The target was a bacterial polymerase beta nucleotidyltransferase domain-containing protein.

Target sequence: MQYGLPEEHIKIILDYIARYSEIEEAVLFGSRALGTYKPGSDVDIALKGNGVDSFLAAHLKSEIEEETCLPYFFDFVAYSKLNHKDLIKHIDKYGVVLK

Starting antibody Fv, numbered sequentially along each chain: VH: QVQLVQSGAEVKKPGASVKVSCKASGYTDDSQFAHWVRQAPGQGLEWMGRISPNIPEEKYAPRLQDRVTMTRDTSTSTVYMELSSLRSEDTAVYYCARDVKERRIYEEVWGQGTTVTVSS VL: DVVMTQSPLSLPVTLGQPASISCKSSQSLVNFFGNTPVNWFQQRPGQSPRRLIYKISNRDSGVPDRFSGSGSGTDFTLKISRVEAEDVGVYYCMQISQGLQTFGQGTRLEIK

This is the structural model for those sequences.
């Protein structure tokens, strides 16, 4: 159990991310990265890589949420498309690389 | 409130193709899959495939994959399903469906259905 | 291919009584990552289908709490605790595996 996520759930999330070679790095952020999460908290993940955009991030969210029984809402963001300075600083400073 | 409006009824001959449209009106969340499901007269539901949001990733039912193509026009919030080499057993009502997400409340919306009749 | 088999195919029920619909898959819906989703749909006469239950046991928005879903592995169940006249229609289970979906053949619910 890491960040309130069982290891088998992390494996499922990483397997879905691995389907897209554009994604070079996945960074957990938000309440789970800060340790302030609740059991039902979102899973917030920043996606890094050439060709990663908001459309791929939305597709991945829909794919995981539709195809699995995981009990989370997912918030995938394309890191390179972020323009909110405080969010970028949070991800850079407190983000946890999942692989 | 989102509504899915499908194109009108079609009558086709065997061997032809049909292309059915499904337009979302009102607010839409283009991040959700659109699905196509058909129902032959007096029969159950058959899933035909899904088209991904905004990326070129479609999944088709294996039984239909050689004859079905799904496309999208994001500028008009419209998805299409085209079925080629039509046979009489393709006579059915064709539905489109998609999730509508609002404040983490999932709701699934269906089109009114499009009747396609293939007569020999 | 996964085959979803429903029973019964026809279900006459007295108003106010419970109803139970079974759906069995031809192979386990438990993979390395756990159960895959099973959804339940209602189709009233002359209408488009409506999703009732997603991911085995979660009710869609606006679905009355008399509907419940359960199951795992190969066996899944939709229950209606107290059948009402508006519940007349055909009910379908549907599994999702690797983005592919398969419906059961349907169960027709009728009021006696």
């Amino acid at each position: 159990m890491q960040y309130g996520l069982p290891e088998e759930h992390i494996k499922i999330i990483l397997d879905y991310i691995a389907r897209y070679s554009e994604i070079e790095e996945a960074v957990l952020f938000g309440s789970r990265a800060l340790g302030t999460y609740k059991p039902g908290s979102d899973v917030d993940i920043a996606l890094k890589g050439n060709g990663v955009d908001s459309f791929l991030a939305a597709h991945l969210k829909s794919e995981i949420e539709e195809e699995t029984c995981l009990p989370y809402f997912f918030d995938f963001v394309a890191y390179s498309k972020l323009n909110h300075k405080d969010l970028i600083k949070h991800i850079d400073k407190y983000g946890v690389v999942l692989k | 409130q989102v509504q899915l409006v499908q194109s009108g009824a079609e009558v086709k001959k065997p061997g032809a193709s049909v292309k059915v449209s499904c337009k979302a009106s009102g607010y839409t969340d283009d991040s959700q899959f659109a699905h196509w499901v058909r129902q032959a007269p007096g029969q159950g539901l058959e899933w035909m495939g899904r088209i991904s949001p905004n990326i070129p990733e479609e999944k088709y039912a294996p039984r239909l994959q050689d004859r079905v193509t799904m496309t999208r026009d994001t500028s008009t919030s419209t998805v299409y399903m085209e079925l080629s080499s039509l046979r009489s057993e393709d006579t059915a009502v064709y539905y489109c469906a998609r999730d509508v997400k609002e404040r983490r409340i999932y709701e699934e919306v269906w089109g009114q259905g499009t009747t396609v009749t293939v007569s020999s | 291919d996964v085959v979803m088999t429903q029973s019964p195919l026809s279900l006459p029920v007295t108003l106010g009584q419970p109803a139970s619909i079974s759906c069995k898959s031809s192979q386990s819906l438990v993979n390395f990552f756990g159960n895959t989703p099973v959804n339940w749909f209602q189709q009233r006469p002359g209408q488009s289908p409506r999703r009732l239950i997603y991911k085995i046991s979660n009710r869609d928005s606006g679905v009355p709490d008399r509907f419940s879903g359960s199951g795992s592995g190969t066996d899944f169940t939709l229950k209606i605790s107290r059948v009402e006249a508006e519940d007349v229609g055909v009910y379908y289970c549907m599994q999702i595996s690797q983005g592919l979906q398969t419906f059961g053949q349907g169960t027709r619910l009728e009021i006696k």

All structures and binding effects here were predicted by computation, and none was measured.

The first variant, heavy-chain R104Y + light-chain K55S, was predicted to be strongly deleterious. In the starting design, heavy-chain Arg104 of CDR-H3 formed a salt bridge with target Asp42 and lay against target Phe73. Light-chain Lys55 of CDR-L2 hydrogen-bonded to the target backbone at Glu65, Thr68 and Leu70. The variant could not be placed reliably, and losing either positive side chain might have been responsible.

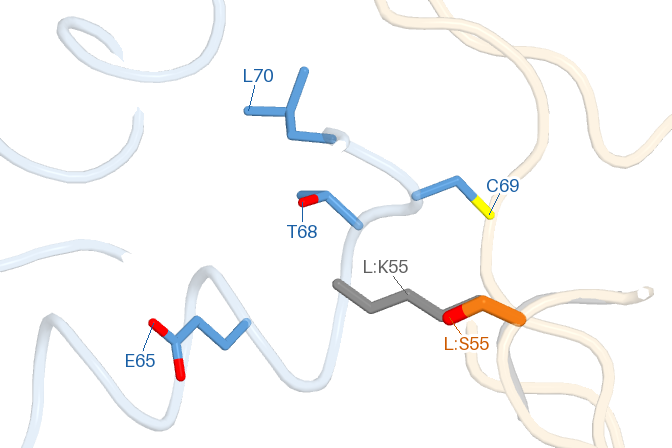
Light-chain K55S on the earlier pose near target Glu65, Thr68, Cys69 and Leu70, with the old side chain gray, the new one orange and target residues blue. Throughout, dashed lines are the polar contacts of just the one model drawn; only those that persist from model to model count as bonds in the text.

Light-chain T36I was far inferior to the starting design by the score. This CDR-L1 threonine only grazed target Cys69, yet with isoleucine no dependable binding mode emerged. So marginal a contact did not explain the loss.

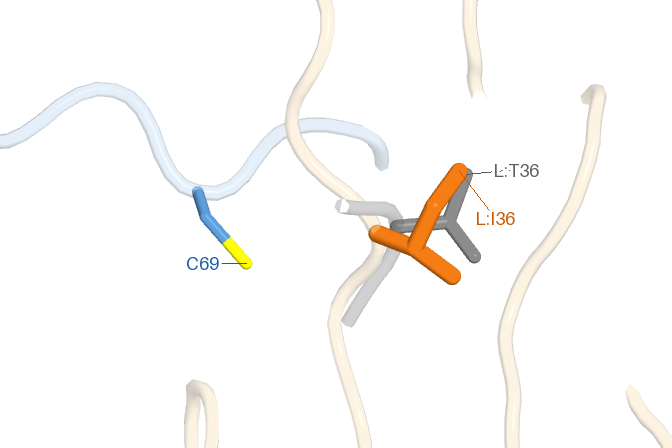
Light-chain T36I beside target Cys69, overlaid on the earlier pose.

Light-chain Q98N, in CDR-L3, was expected to hurt binding badly. The glutamine had merely brushed target Glu67, and asparagine kept the amide on a shorter side chain. The antibody's placement nevertheless became uncertain, for no reason evident in the contacts.

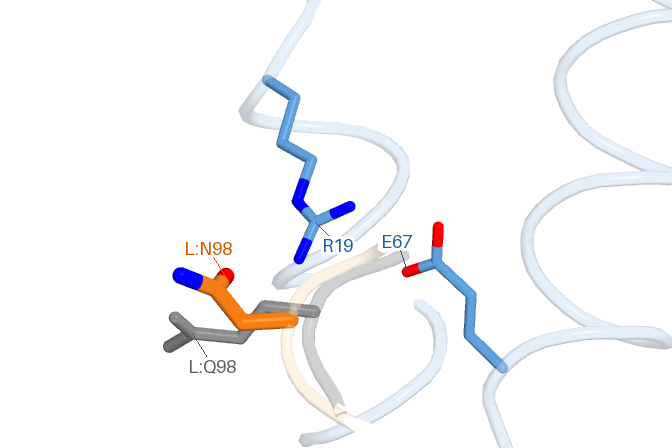
Light-chain Q98N on the earlier pose, with target Arg19 and Glu67.

Heavy-chain N54V + E57L, both in CDR-H2, was predicted to destabilize the complex. Heavy-chain Asn54 had rested against target Phe55, whereas valine only skimmed target Phe55 and Ala58. Leucine preserved the glutamate's packing against target His59 and removed a negative charge near target Glu63. Looser packing may have outweighed that relief, although neither mutation was tested alone.

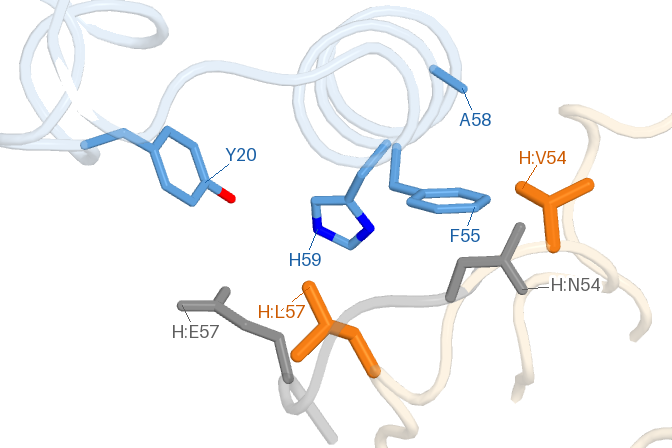
Heavy-chain N54V + E57L with target Tyr20, Phe55, Ala58 and His59.

At the same positions, heavy-chain N54S + E57R was predicted to be neutral. Serine stayed against target Phe55 and hydrogen-bonded to its backbone, while arginine lay against target Tyr20 and His59. Keeping close to target Phe55 may explain why this pair was tolerated, but the starting design remained the running best.

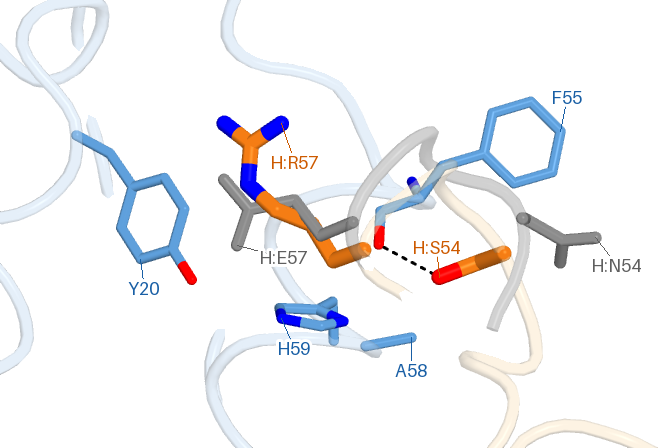
Heavy-chain N54S + E57R with target Tyr20, Phe55, Ala58 and His59.

A large destabilization was predicted for heavy-chain R50K + P53Q. In CDR-H2, heavy-chain Arg50 had formed salt bridges with Glu63, Glu66 and Glu67 on a target helix, while the proline made no consistent contact. No reliable complex was obtained. Lysine may have been unable to span the acids as the broad guanidinium group did, or replacing proline may have loosened the loop.

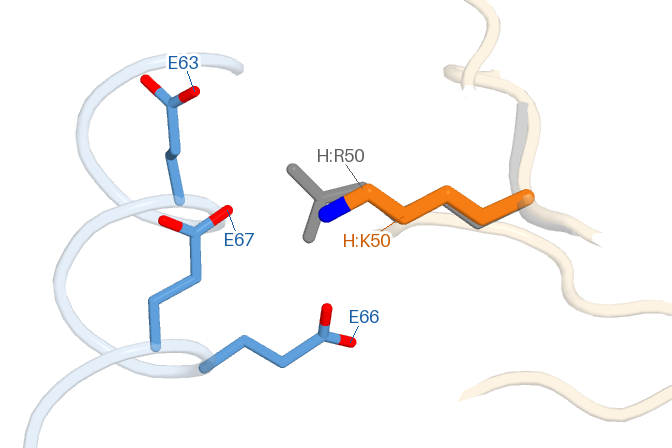
Heavy-chain R50K on the earlier pose, facing target Glu63, Glu66 and Glu67.

Heavy-chain R104K was predicted to be severely deleterious and left the binding mode unresolved. Since the charge was conserved, the site formed by target Asp42 and Phe73 probably depended on arginine's reach or its flat guanidinium, which can pair with a carboxylate while lying against a ring.

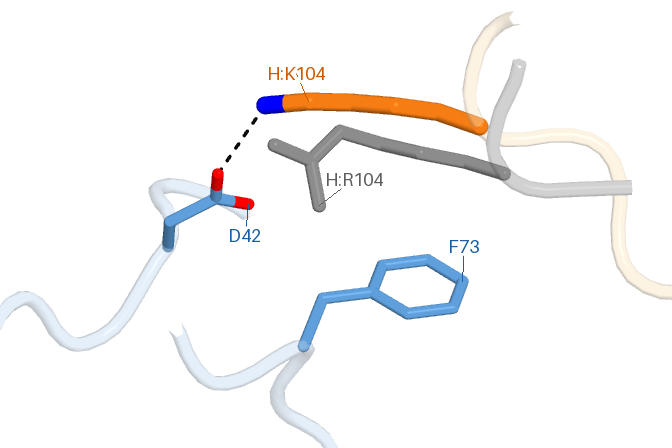
Heavy-chain R104K with target Asp42 and Phe73.

By the score, heavy-chain R50E + S52F was greatly inferior to the running best. It put an acid where arginine had met the target's glutamate cluster, and a bulky ring where serine had just reached target His59. Repulsion and crowding were both plausible, but there was no trustworthy model in which to check them.

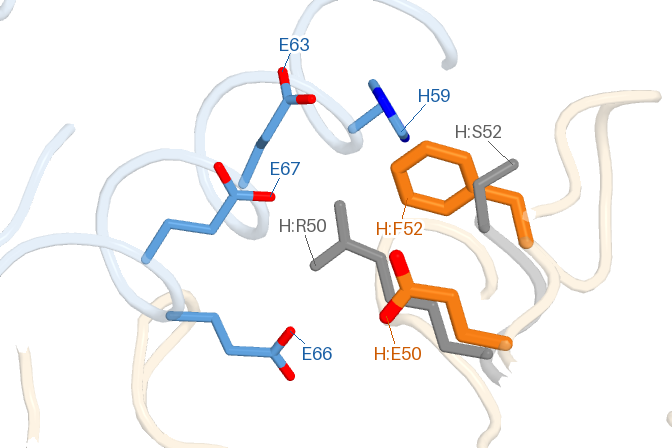
Heavy-chain R50E + S52F on the earlier pose, with target His59, Glu63, Glu66 and Glu67.

Heavy-chain S31L + K59E was expected to hurt considerably. In CDR-H1, the backbone hydrogen bond from heavy-chain Ser31 to target Ser62 gave way to a glancing contact. In CDR-H2, heavy-chain Lys59 had paired with target Glu67 despite lying near target Arg19, and glutamate engaged neither. Light-chain Phe33 also lost contact with target Lys11, so several losses may have contributed.

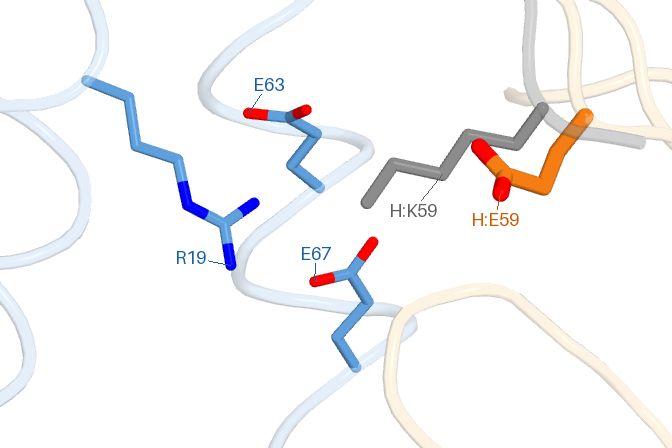
Heavy-chain K59E with target Arg19, Glu63 and Glu67.

Heavy-chain K101E, in CDR-H3, was predicted to destabilize the complex greatly. The lysine had lain against target Lys61, so reversing its charge might have turned repulsion into attraction. Instead the antibody had no convincing placement, which the original contacts did not explain.

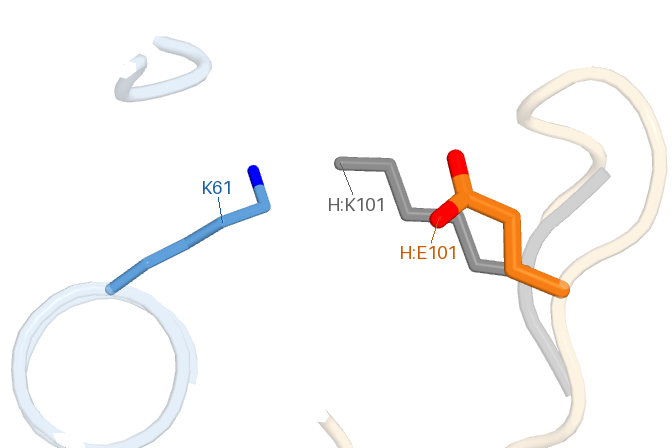
Heavy-chain K101E beside target Lys61, overlaid on the earlier pose.

Heavy-chain D99N + Y106R, both in CDR-H3, was predicted to be beneficial and became the running best. Heavy-chain Asp99 had sat near the like-charged target Glu66, and the similarly sized, neutral asparagine hydrogen-bonded to it instead. Arginine gave up the tyrosine's hydrogen bond to target Glu65 but still leaned on target Phe73. Elsewhere, heavy-chain Arg50 lost its bridge to target Glu66, and light-chain Phe33 its contact with target Lys11. A more positive loop probably suited the acidic helix, although neither mutation could be credited separately.

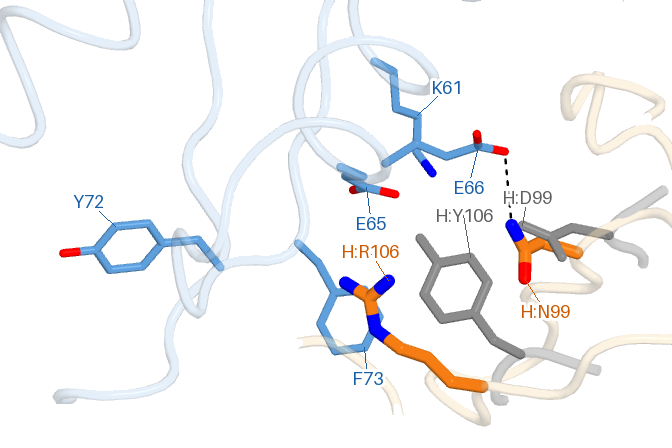
Heavy-chain D99N + Y106R with target Lys61, Glu65, Glu66, Tyr72 and Phe73.

On this background, light-chain F32E + F33M was expected neither to help nor to hurt, and was not kept. Glutamate abandoned the phenylalanine's contact with target Lys11, while methionine maintained packing against target Ile12 and Asp15. These CDR-L1 positions apparently did not require aromatic rings.

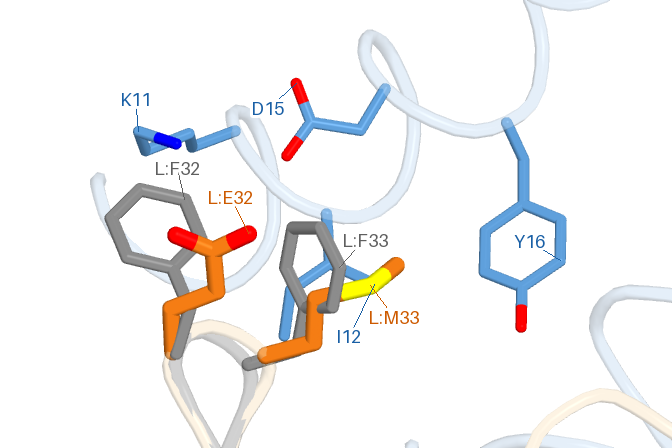
Light-chain F32E + F33M with target Lys11, Ile12, Asp15 and Tyr16.

The prediction for heavy-chain D30E was neutral, leaving the running best unchanged. Neither acid at this CDR-H1 position made lasting contact with the target, so the extra methylene presumably had little to affect.

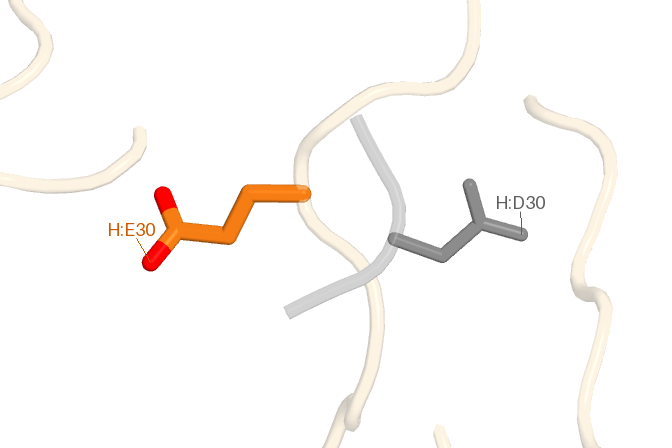
Heavy-chain D30E, with the old binder overlaid on the new pose and no target residue close enough to draw.

Heavy-chain H35R + N54S was inferior by the score. In CDR-H1, arginine replaced the histidine's hydrogen bond to target Glu66 with a salt bridge, and the CDR-H2 serine again bonded to the backbone of target Phe55. These reasonable-looking contacts did not explain the decline. The serine's earlier tolerance cast suspicion on the larger arginine, though without isolating it.

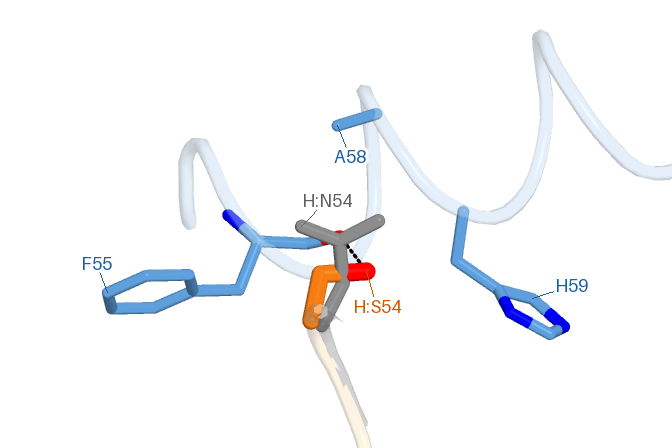
Heavy-chain N54S with target Phe55, Ala58 and His59.

Heavy-chain R50G + light-chain Q98R was predicted to be highly deleterious. Glycine removed the side chain bridging target Glu63 and Glu67, while arginine replaced a glutamine lightly touching target Arg19 and Glu67. The complex could not be modelled with confidence. Losing the salt bridges was a likely cause, but light-chain Gln98 had also proved sensitive on its own.

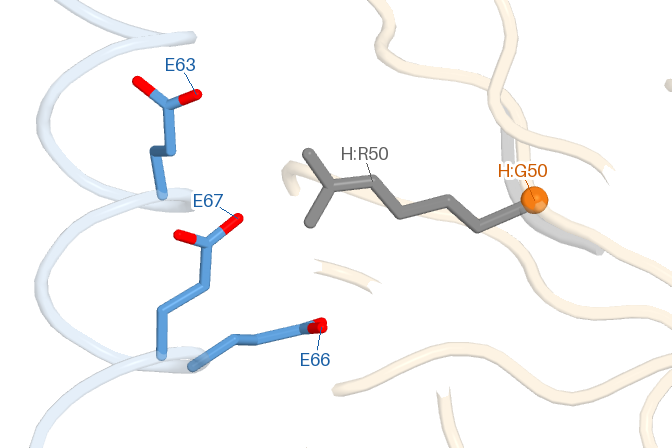
Heavy-chain R50G on the earlier pose, with target Glu63, Glu66 and Glu67.

Heavy-chain K101E, now made on the design carrying heavy-chain D99N + Y106R, was predicted to stabilize the complex and was carried forward. Here the lysine had paired with target Glu65 while sitting against target Lys61. Glutamate reversed the arrangement, bridging to target Lys61 at the price of lying near target Glu65, and it kept the packing against target Phe73. Light-chain Phe33 regained target Lys11, and light-chain Lys55 lost its bond to target Thr68.

The same mutation had been strongly disfavored in the starting design, so context mattered. Plausibly the more positive loop could now accommodate an acid, particularly as heavy-chain Arg106 paired with target Glu65 in the resulting model.

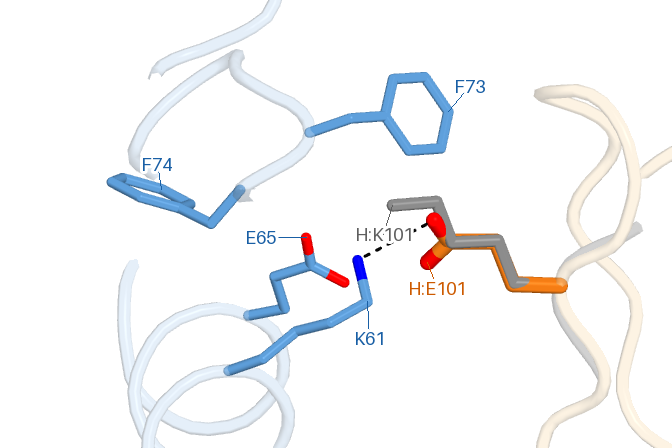
Heavy-chain K101E with target Lys61, Glu65, Phe73 and Phe74.

Heavy-chain D30T + light-chain P37V was about level with the running best by the score and was not retained. Threonine made no persistent contact, and valine in CDR-L1 covered target Glu67, Thr68 and Cys69 as proline had. Light-chain Lys55 recovered its bond to target Thr68 while light-chain Phe33 lost target Lys11 and Ile12, changes that may have offset each other.

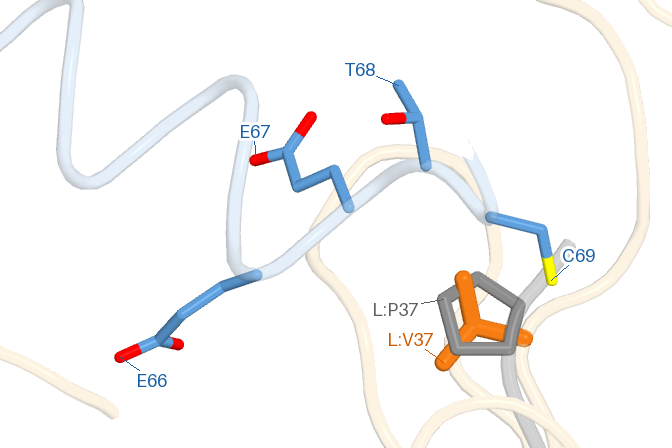
Light-chain P37V with target Glu66, Glu67, Thr68 and Cys69.

The best design overall carried heavy-chain D99N + K101E + Y106R. It was far superior to the start by the score, and its interface was predicted with confidence.

Final design: VH: QVQLVQSGAEVKKPGASVKVSCKASGYTDDSQFAHWVRQAPGQGLEWMGRISPNIPEEKYAPRLQDRVTMTRDTSTSTVYMELSSLRSEDTAVYYCARNVEERRIREEVWGQGTTVTVSS VL: DVVMTQSPLSLPVTLGQPASISCKSSQSLVNFFGNTPVNWFQQRPGQSPRRLIYKISNRDSGVPDRFSGSGSGTDFTLKISRVEAEDVGVYYCMQISQGLQTFGQGTRLEIK

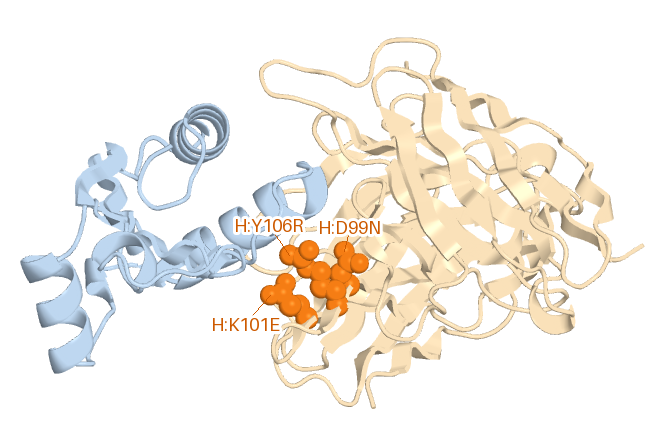
The whole final complex, with the target pale blue, the binder pale orange and the side chains that differ from the start as orange spheres.

The predictions favored meeting the target's acidic helix with hydrogen-bond donors and well-placed positive charges: heavy-chain His35 and Asn99 at target Glu66, heavy-chain Arg50 at target Glu67, and heavy-chain Arg106 at target Glu65. They also favored heavy-chain Arg104 against target Asp42 and Phe73, and heavy-chain Glu101 opposite target Lys61. Around these, light-chain Lys55 donated hydrogen bonds to the target backbone. Nonpolar packing came from heavy-chain Phe33 and Ile55 around target His59, and from light-chain Pro37 and Ile56 around target Cys69.

There was some latitude at heavy-chain position 30 and light-chain positions 32, 33 and 37. The predictions disfavored even lysine in place of heavy-chain Arg104, every mutation pair that removed heavy-chain Arg50, and the seemingly mild light-chain T36I and Q98N. They also argued against glutamate at heavy-chain position 101 unless the rest of CDR-H3 had first become more positive.